# A minibinder against the cellobiose-specific PTS IIA component

A phenylalanine on the first helix of the target lies at the centre of the site considered here. The target is the cellobiose-specific IIA component of a Bacillota phosphotransferase system (PTS), and the binder is a 93-residue miniprotein. No design has been made or assayed, so all structures and binding effects are computed predictions.

Target sequence: MEEMELICFQIISSVGEAKSCYVKAMEAARNRNFELAEKLISQGDDLCLEGHKIHGKLIQKEASGERVDMNLLLVHSEDQLVGAEIVKIMVLEILQVYQQLDDK

Starting binder sequence: SEELKRKIEEMKEAIEEFEELYEEGISPEDLLEIVLDIAREKGVKDSLIRAFLSYYDFVKSITDDPEDHFEVMLIFLKVILLLLKEELEEENQ

Computed backbone of the complex, before any changes:
């Protein structure tokens, strides 16, 4: 039964959509559409939160005494969670830069 | 639903045929196209297909062993089968 693999793919899927939202937010900010940029960042945040909630299922399995085997798919899901957080940090900085440029 | 039960049986057969194609030496590139065709035919969300491709690319970046590449594709097909089975269970509740 591939329940763990499904959970990992779902994590990767959710945070991948979050990253797409953040990339689109950077494009919106470049075009001076700051309202859209903030909306897209919020959508990305919701998707990151969903990814972390799905990841919580693995933490609950381990805490209940179920074995969670380490494998490359699990490692990839973990690195994608981190990657989405890094992209979020970058989009927030880029948004501020474009806003400051627009104010001048 | 009888249509969903049929999809599940088709998917089981597709997995067996996929394993045979690998044993016959079909290229990983051709096998990948088969996986993508199956995923689209079974209605798998684009975001989940992209998640699979992300993992496939990751595995390709760390190993050149075609058996490793095949195993990634096989795991994804088995996940698709699991999704169909979960959908059937939801219909029966």
């Amino acid at each position: 039964m591939e329940e763990m693999e499904l959970i990992c793919f779902q994590i990767i899927s959710s945070v991948g959509e979050a990253k797409s939202c953040y990339v689109k937010a950077m494009e919106a900010a470049r075009n001076r559409n700051f309202e859209l940029a903030e909306k897209l960042i919020s959508q990305g945040d919701d998707l990151c939160l969903e990814g972390h909630k799905i990841h919580g299922k693995l933490i609950q399995k381990e805490a209940s005494g179920e074995r969670v085997d380490m494998n490359l798919l699990l490692v990839h899901s973990e690195d994608q969670l981190v990657g989405a957080e890094i992209v979020k940090i970058m989009v927030l900085e880029i948004l501020q830069v474009y806003q400051q440029l627009d104010d001048k | 639903s009888e249509e969903l039960k049929r999809k599940i049986e088709e998917m089981k057969e597709a997995i067996e045929e996929f394993e045979e194609l690998y044993e016959e030496g079909i290229s990983p590139e051709d096998l990948l196209e088969i996986v993508l065709d199956i995923a689209r035919e079974k209605g798998v969300k684009d975001s989940l297909i992209r998640a699979f491709l992300s993992y496939y690319d990751f595995v390709k970046s760390i190993t050149d062993d075609p058996e490793d590449h095949f195993e990634v594709m096989l795991i994804f097909l088995k996940v698709i089968l699991l999704l169909l089975k979960e959908e059937l269970e939801e219909e029966n509740q």

Binder helix 3 runs across target Phe9, Ile12, Ser13 and Glu17 and continues to Leu72, Leu73 and His76. Binder helix 4 covers Phe9 and the target's N-terminal end, including Glu2, Glu3, Glu5 and Leu6. Each variant is built on and compared with the reference, the best design at that point.

## The N-terminal edge and Phe9

According to the prediction, isoleucine in place of binder Leu82 makes the binder worse at holding the target. The leucine rests against target Glu2, Glu3 and Leu6, whereas the variant cannot be placed reliably. Isoleucine branches closer to the backbone, so shape probably matters here as well as hydrophobicity.

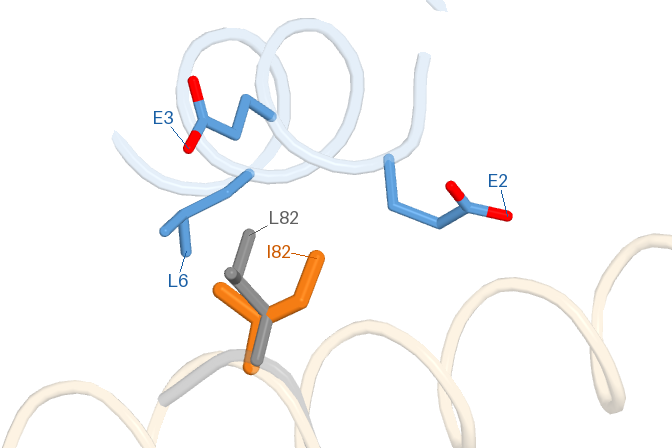
Isoleucine in place of Leu82 near target Glu2, Glu3 and Leu6, with the old side chain gray, the new one orange and target residues blue. Here and below, any dashes link polar atoms that lie close in one sampled model; only those that persist from model to model count as bonds in the text.

With histidine in place of binder Leu48, we expect binding to be much weaker than the reference's. Leucine lies against target Phe9, and the substitution leaves the binding mode uncertain. A rigid, polar ring may be a poor replacement for an aliphatic chain on this nonpolar surface.

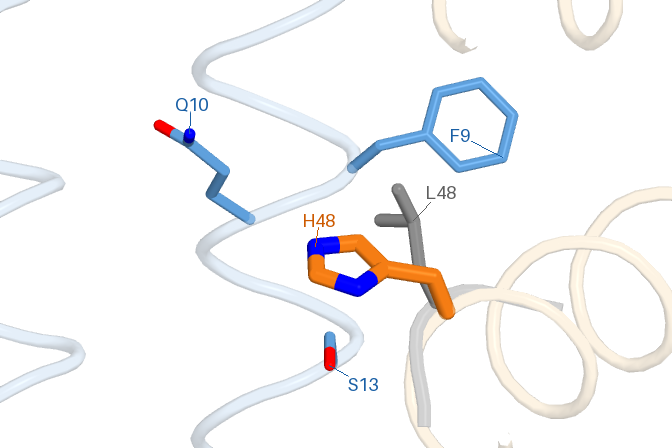
Histidine in place of Leu48, with target Phe9, Gln10 and Ser13.

## Around Leu72 and His76

Valine in place of binder Ile62 is predicted to help binding. Isoleucine packs against target Leu72, while valine, one carbon smaller, only grazes it. The contacts do not explain the gain. This variant becomes the reference.

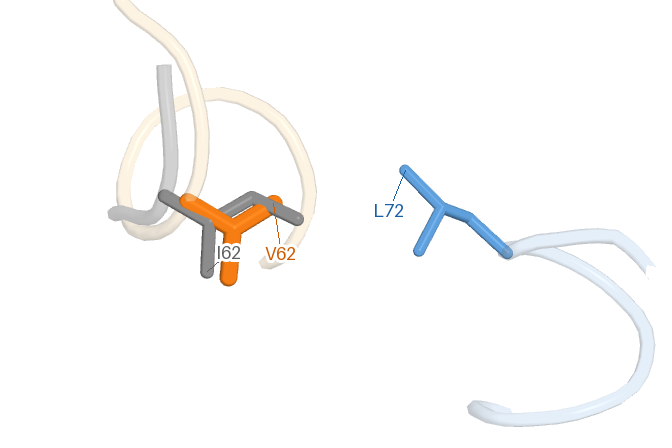
Valine in place of Ile62, with target Leu72.

Under tyrosine in place of binder Phe52, phenylalanine in place of Val59 and tyrosine in place of Leu82, modelled affinity moves sharply downward. Phe52 and Val59 only brush target Phe9 and Leu72, respectively, and Leu82 meets Leu6. No dependable complex emerges. All three side chains grow, which suggests crowding, but their effects cannot be separated.

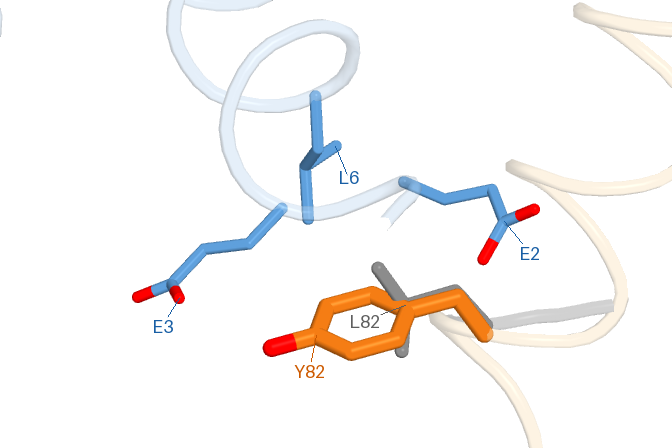
Tyrosine in place of Leu82, with target Glu2, Glu3 and Leu6.

Per the model, phenylalanine in place of binder Tyr55 moves binding far below the reference. Both rings contact target Phe9, Leu72, Leu73 and His76, but only tyrosine has a hydroxyl to hydrogen-bond with the Leu73 backbone. Losing that bond is the likeliest cause.

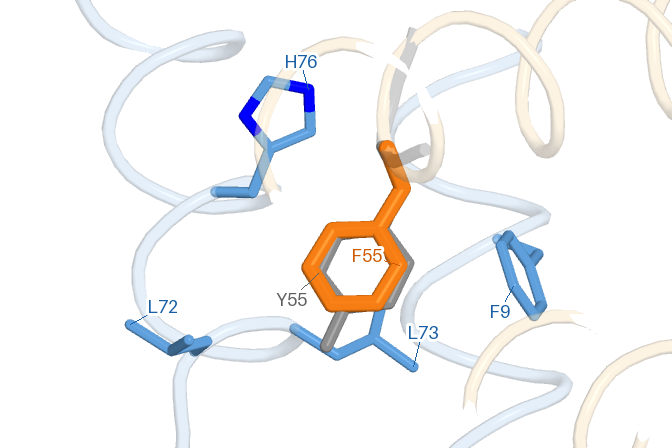
Phenylalanine in place of Tyr55, with target Phe9, Leu72, Leu73 and His76.

Computationally, the binder carrying threonine in place of Ser54 binds very unfavorably compared with the reference. The serine hydrogen-bonds to target His76. Threonine retains a hydroxyl, yet the variant has no well-defined placement. Its extra methyl group may crowd the site or turn the hydroxyl away.

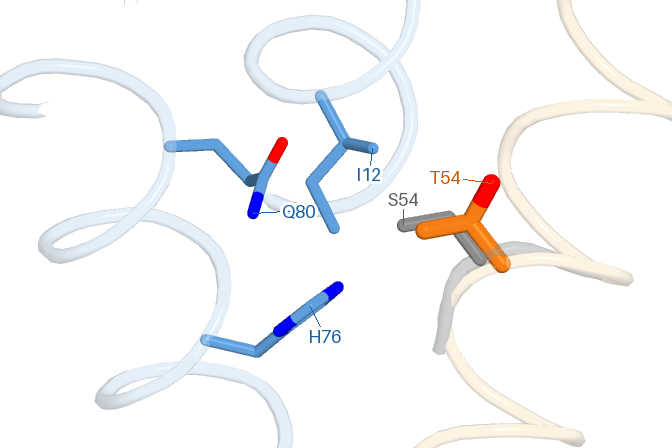
Threonine in place of Ser54, with target Ile12, His76 and Gln80.

## From Ile12 and Glu17 across the helix 3 face

The prediction is that phenylalanine in place of binder Ala51 makes the binder far worse at holding the target. Alanine sits against target Ile12 and Ser13, and the model cannot confidently dock the variant. The helices probably approach too closely here to admit a ring.

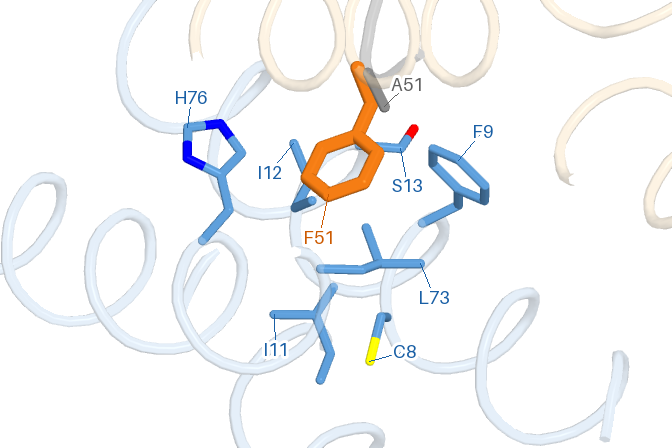
Phenylalanine in place of Ala51, laid onto the earlier design's pose, with target residues including Phe9, Ile12 and Ser13.

For the variant with lysine in place of binder Ser47, glutamate in place of Phe58 and phenylalanine in place of Leu82, we expect weaker binding than the reference's. Lysine keeps the backbone hydrogen bond to target Ser13 but loses the side-chain bond and the contact with Glu17. Glutamate still meets target His76 but leaves Leu72. Phe82 adds target Glu2 and Glu3 to its Leu6 contact, and binder Phe52 settles against Phe9. The losses seem to outweigh these additions, though no substitution can be singled out.

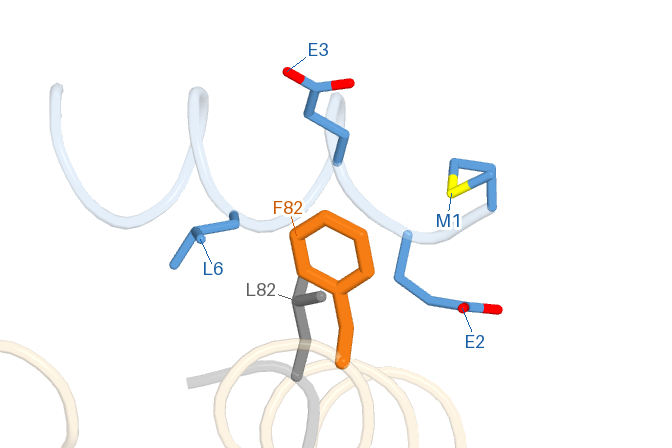
Phenylalanine in place of Leu82, with target Met1, Glu2, Glu3 and Leu6.

Proline in place of binder Tyr55 hurts predicted binding severely. It removes the ring that spans target Phe9, Leu72, Leu73 and His76, together with the bond to the Leu73 backbone, and no reliable arrangement remains. Proline also lacks a backbone NH and may distort helix 3.

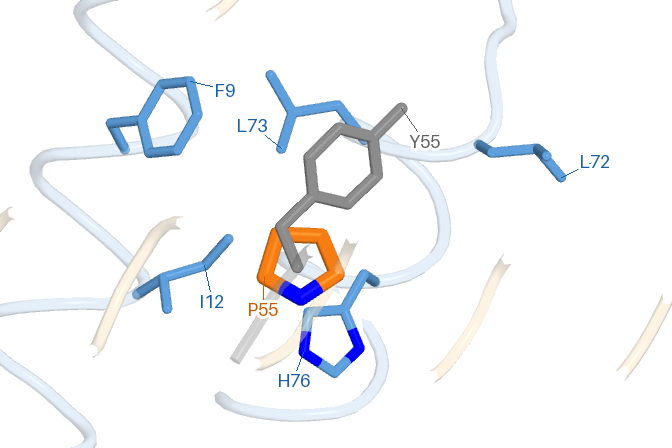
Proline in place of Tyr55, with target Phe9, Ile12, Leu72, Leu73 and His76.

With phenylalanine in place of binder Ser47, methionine in place of Ala51 and tyrosine in place of Phe76, computed affinity drops steeply. The original residues respectively hydrogen-bond to target Ser13, fit against Ile12 and Ser13, and contact Phe9. The variant's position is unresolved. Bulk at binder position 51 is again a plausible problem, but the other substitutions may contribute.

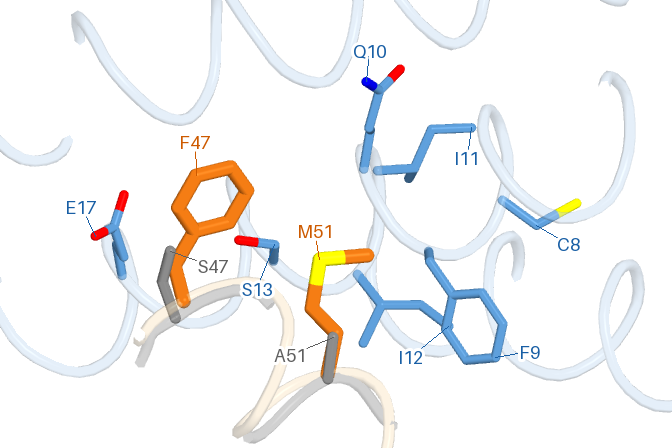
Methionine in place of Ala51 and phenylalanine in place of Ser47, laid onto the earlier design's pose, with target residues including Ile12, Ser13 and Glu17.

Per the model, binding with tyrosine in place of binder Phe58 moves upward relative to the reference. Either ring lies against target Leu72 and His76, and no new hydrogen bond appears. The hydroxyl may suit a partly exposed position, but the contacts leave the gain unexplained. Tyr58 joins Val62 in the new reference.

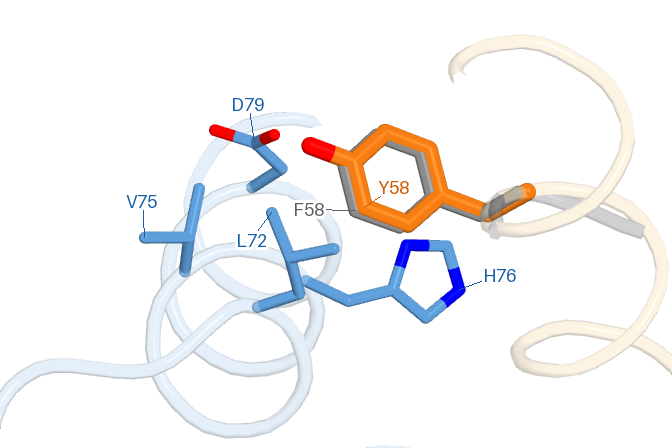
Tyrosine in place of Phe58, with target Leu72, Val75, His76 and Asp79.

## Leu6, Phe9 and their neighbors

In the calculation, a binder with methionine in place of Phe52, leucine in place of Ser54 and arginine in place of Val79 compares very poorly with the reference. Phe52 skims target Phe9, Ser54 bonds to His76, and Val79 nestles among Glu5, Leu6 and Phe9. No trustworthy complex results. Leucine cannot supply serine's side-chain bond, and arginine brings a long, charged chain to a largely nonpolar spot. Either could be responsible, as could the lost ring.

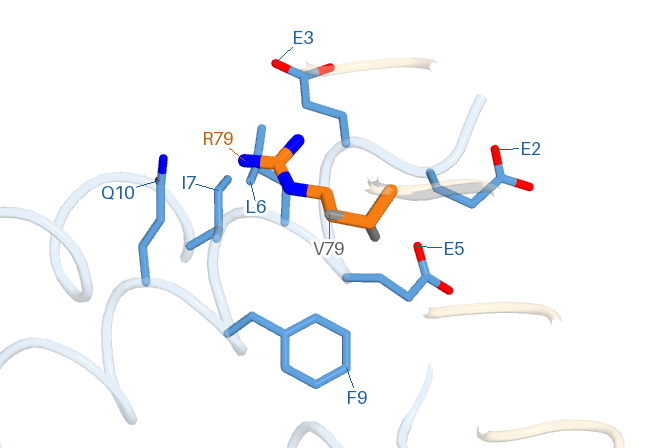
Arginine in place of Val79, laid onto the earlier design's pose, with target residues including Glu5, Leu6 and Phe9.

Isoleucine in place of binder Leu82, now on the updated reference, is predicted to make the binder worse at holding the target. Leucine here reaches target Met1, Glu2 and Leu6, while isoleucine retains only Glu2. This supports the idea that branching near the backbone shortens its reach toward Leu6.

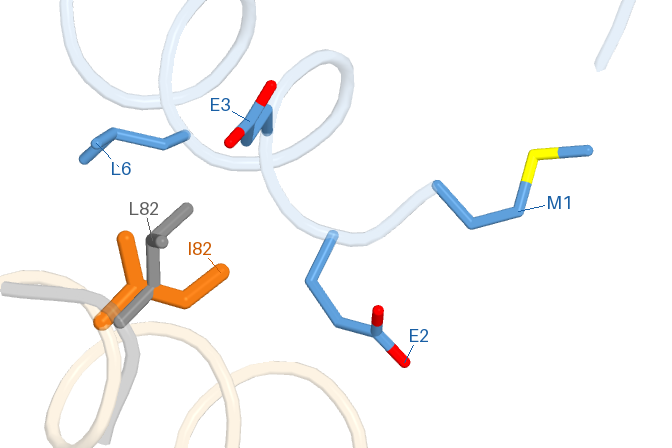
Isoleucine in place of Leu82, with target Met1, Glu2, Glu3 and Leu6.

For phenylalanine in place of binder Tyr55 in this same background, we expect much weaker binding than the reference's. The ring contacts again survive while the hydrogen bond to the target Leu73 backbone disappears. Binder Ser47 gains a bond to target Glu17 and Phe52 closes on Phe9, but these apparently cannot compensate.

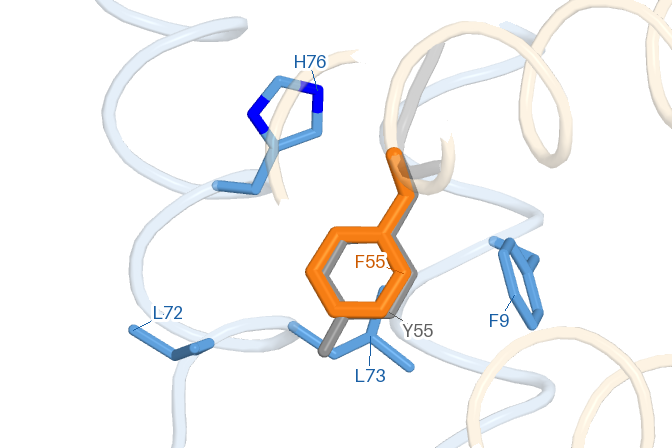
Phenylalanine in place of Tyr55, with target Phe9, Leu72, Leu73 and His76.

## Ser13, Glu17 and the periphery

Combining tyrosine in place of binder Arg50, valine in place of Phe52 and tryptophan in place of Glu86 greatly harms modelled binding. The original residues make only glancing contact with target Glu17, Phe9 and Leu6, respectively, yet the variant finds no convincing fit. Such light contacts do not account for the loss. The new rings might obstruct docking, or valine might weaken the binder's own packing.

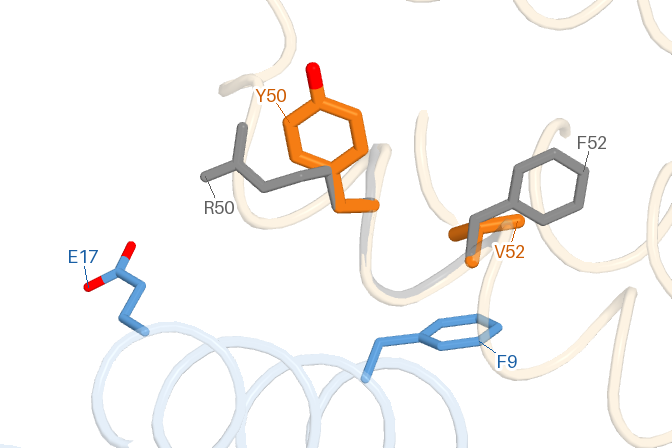
Valine in place of Phe52 and tyrosine in place of Arg50, with target Phe9 and Glu17.

Under valine in place of binder Ser47, predicted affinity falls a long way. Valine still touches target Glu17, but both the side-chain and backbone hydrogen bonds to Ser13 are gone. It has no hydroxyl, and its branched shape may also push the helices apart.

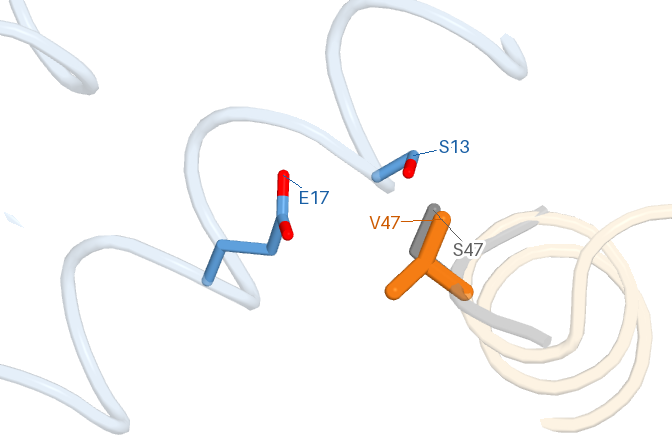
Valine in place of Ser47, with target Ser13 and Glu17.

Per the model, methionine in place of binder Leu48, asparagine in place of Arg50 and alanine in place of Val72 together raise binding above the reference. Methionine keeps target Phe9 and extends to Gln10 and Ser13. Asn50 gives up arginine's faint contact with Glu17, and binder position 72 has no persistent target contact before or after. Elsewhere, binder Val62 now packs against target Leu72, and Ile75 gains Glu2 and Phe9.

The broader packing may explain the gain, although no substitution is isolated. Binder Tyr55 also loses its bond to the target Leu73 backbone, so that bond is dispensable in this setting and may not be the whole reason tyrosine is preferred. All three substitutions enter the reference.

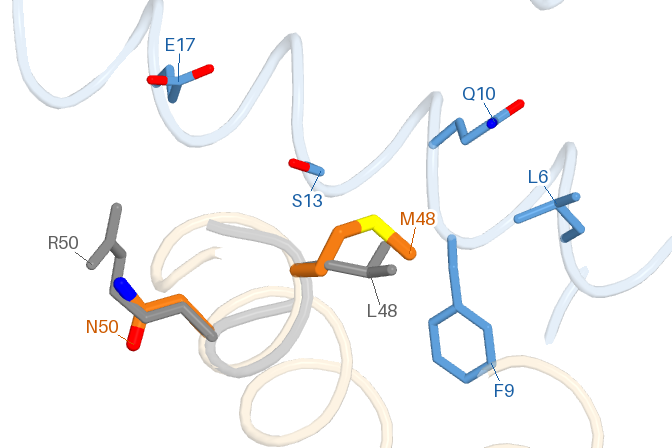
Methionine in place of Leu48 and asparagine in place of Arg50, with target Leu6, Phe9, Gln10, Ser13 and Glu17.

Computationally, the binder carrying lysine in place of Ile34 binds comparably to the reference. The position lies on binder helix 2, and neither side chain makes lasting contact with the target, which probably explains the tolerance. The reference keeps isoleucine.

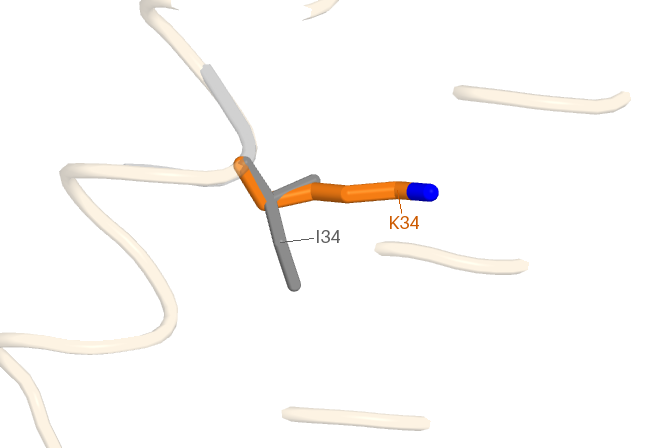
Lysine in place of Ile34, with no target residue close enough to be drawn.

## The interface as a whole

The best design carries Met48, Asn50, Tyr58, Val62 and Ala72. It is predicted to bind far better than the starting binder, and its interface is modelled with confidence.

Final binder sequence: SEELKRKIEEMKEAIEEFEELYEEGISPEDLLEIVLDIAREKGVKDSMINAFLSYYDYVKSVTDDPEDHFEAMLIFLKVILLLLKEELEEENQ

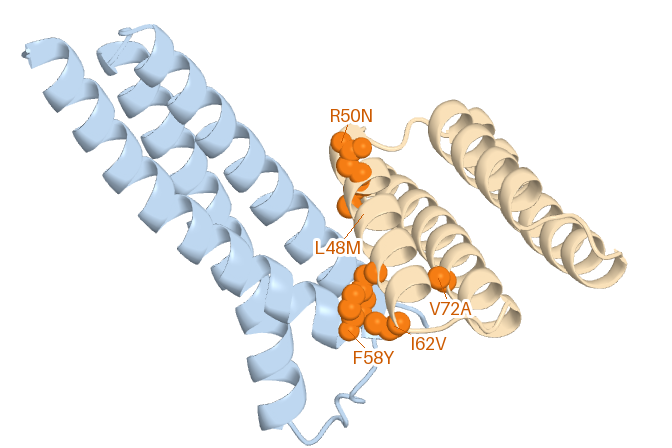
The final complex, with the target pale blue, the binder pale orange and side chains that differ from the start as orange spheres.

The predictions favor a nonpolar enclosure around target Phe9 and Leu6, supplied by binder Met48, Phe52, Tyr55, Ile75, Phe76, Val79, Leu82 and Leu83. Several of these are never varied alone, so their importance is inferred mainly from contacts. Toward target Leu72 and His76, tyrosine is preferred to phenylalanine at binder positions 55 and 58, and valine to isoleucine at 62. Along the close approach of helix 3, the model favors small residues: Ser47 bonding to target Ser13, Ala51 against Ile12, and Ser54 bonding to His76.

The predictions argue against bulk at binder position 51, histidine at 48, proline at 55, and branching next to the backbone at 47, 54 or 82. At this site, even substitutions as conservative as serine to threonine or tyrosine to phenylalanine can carry a large predicted cost.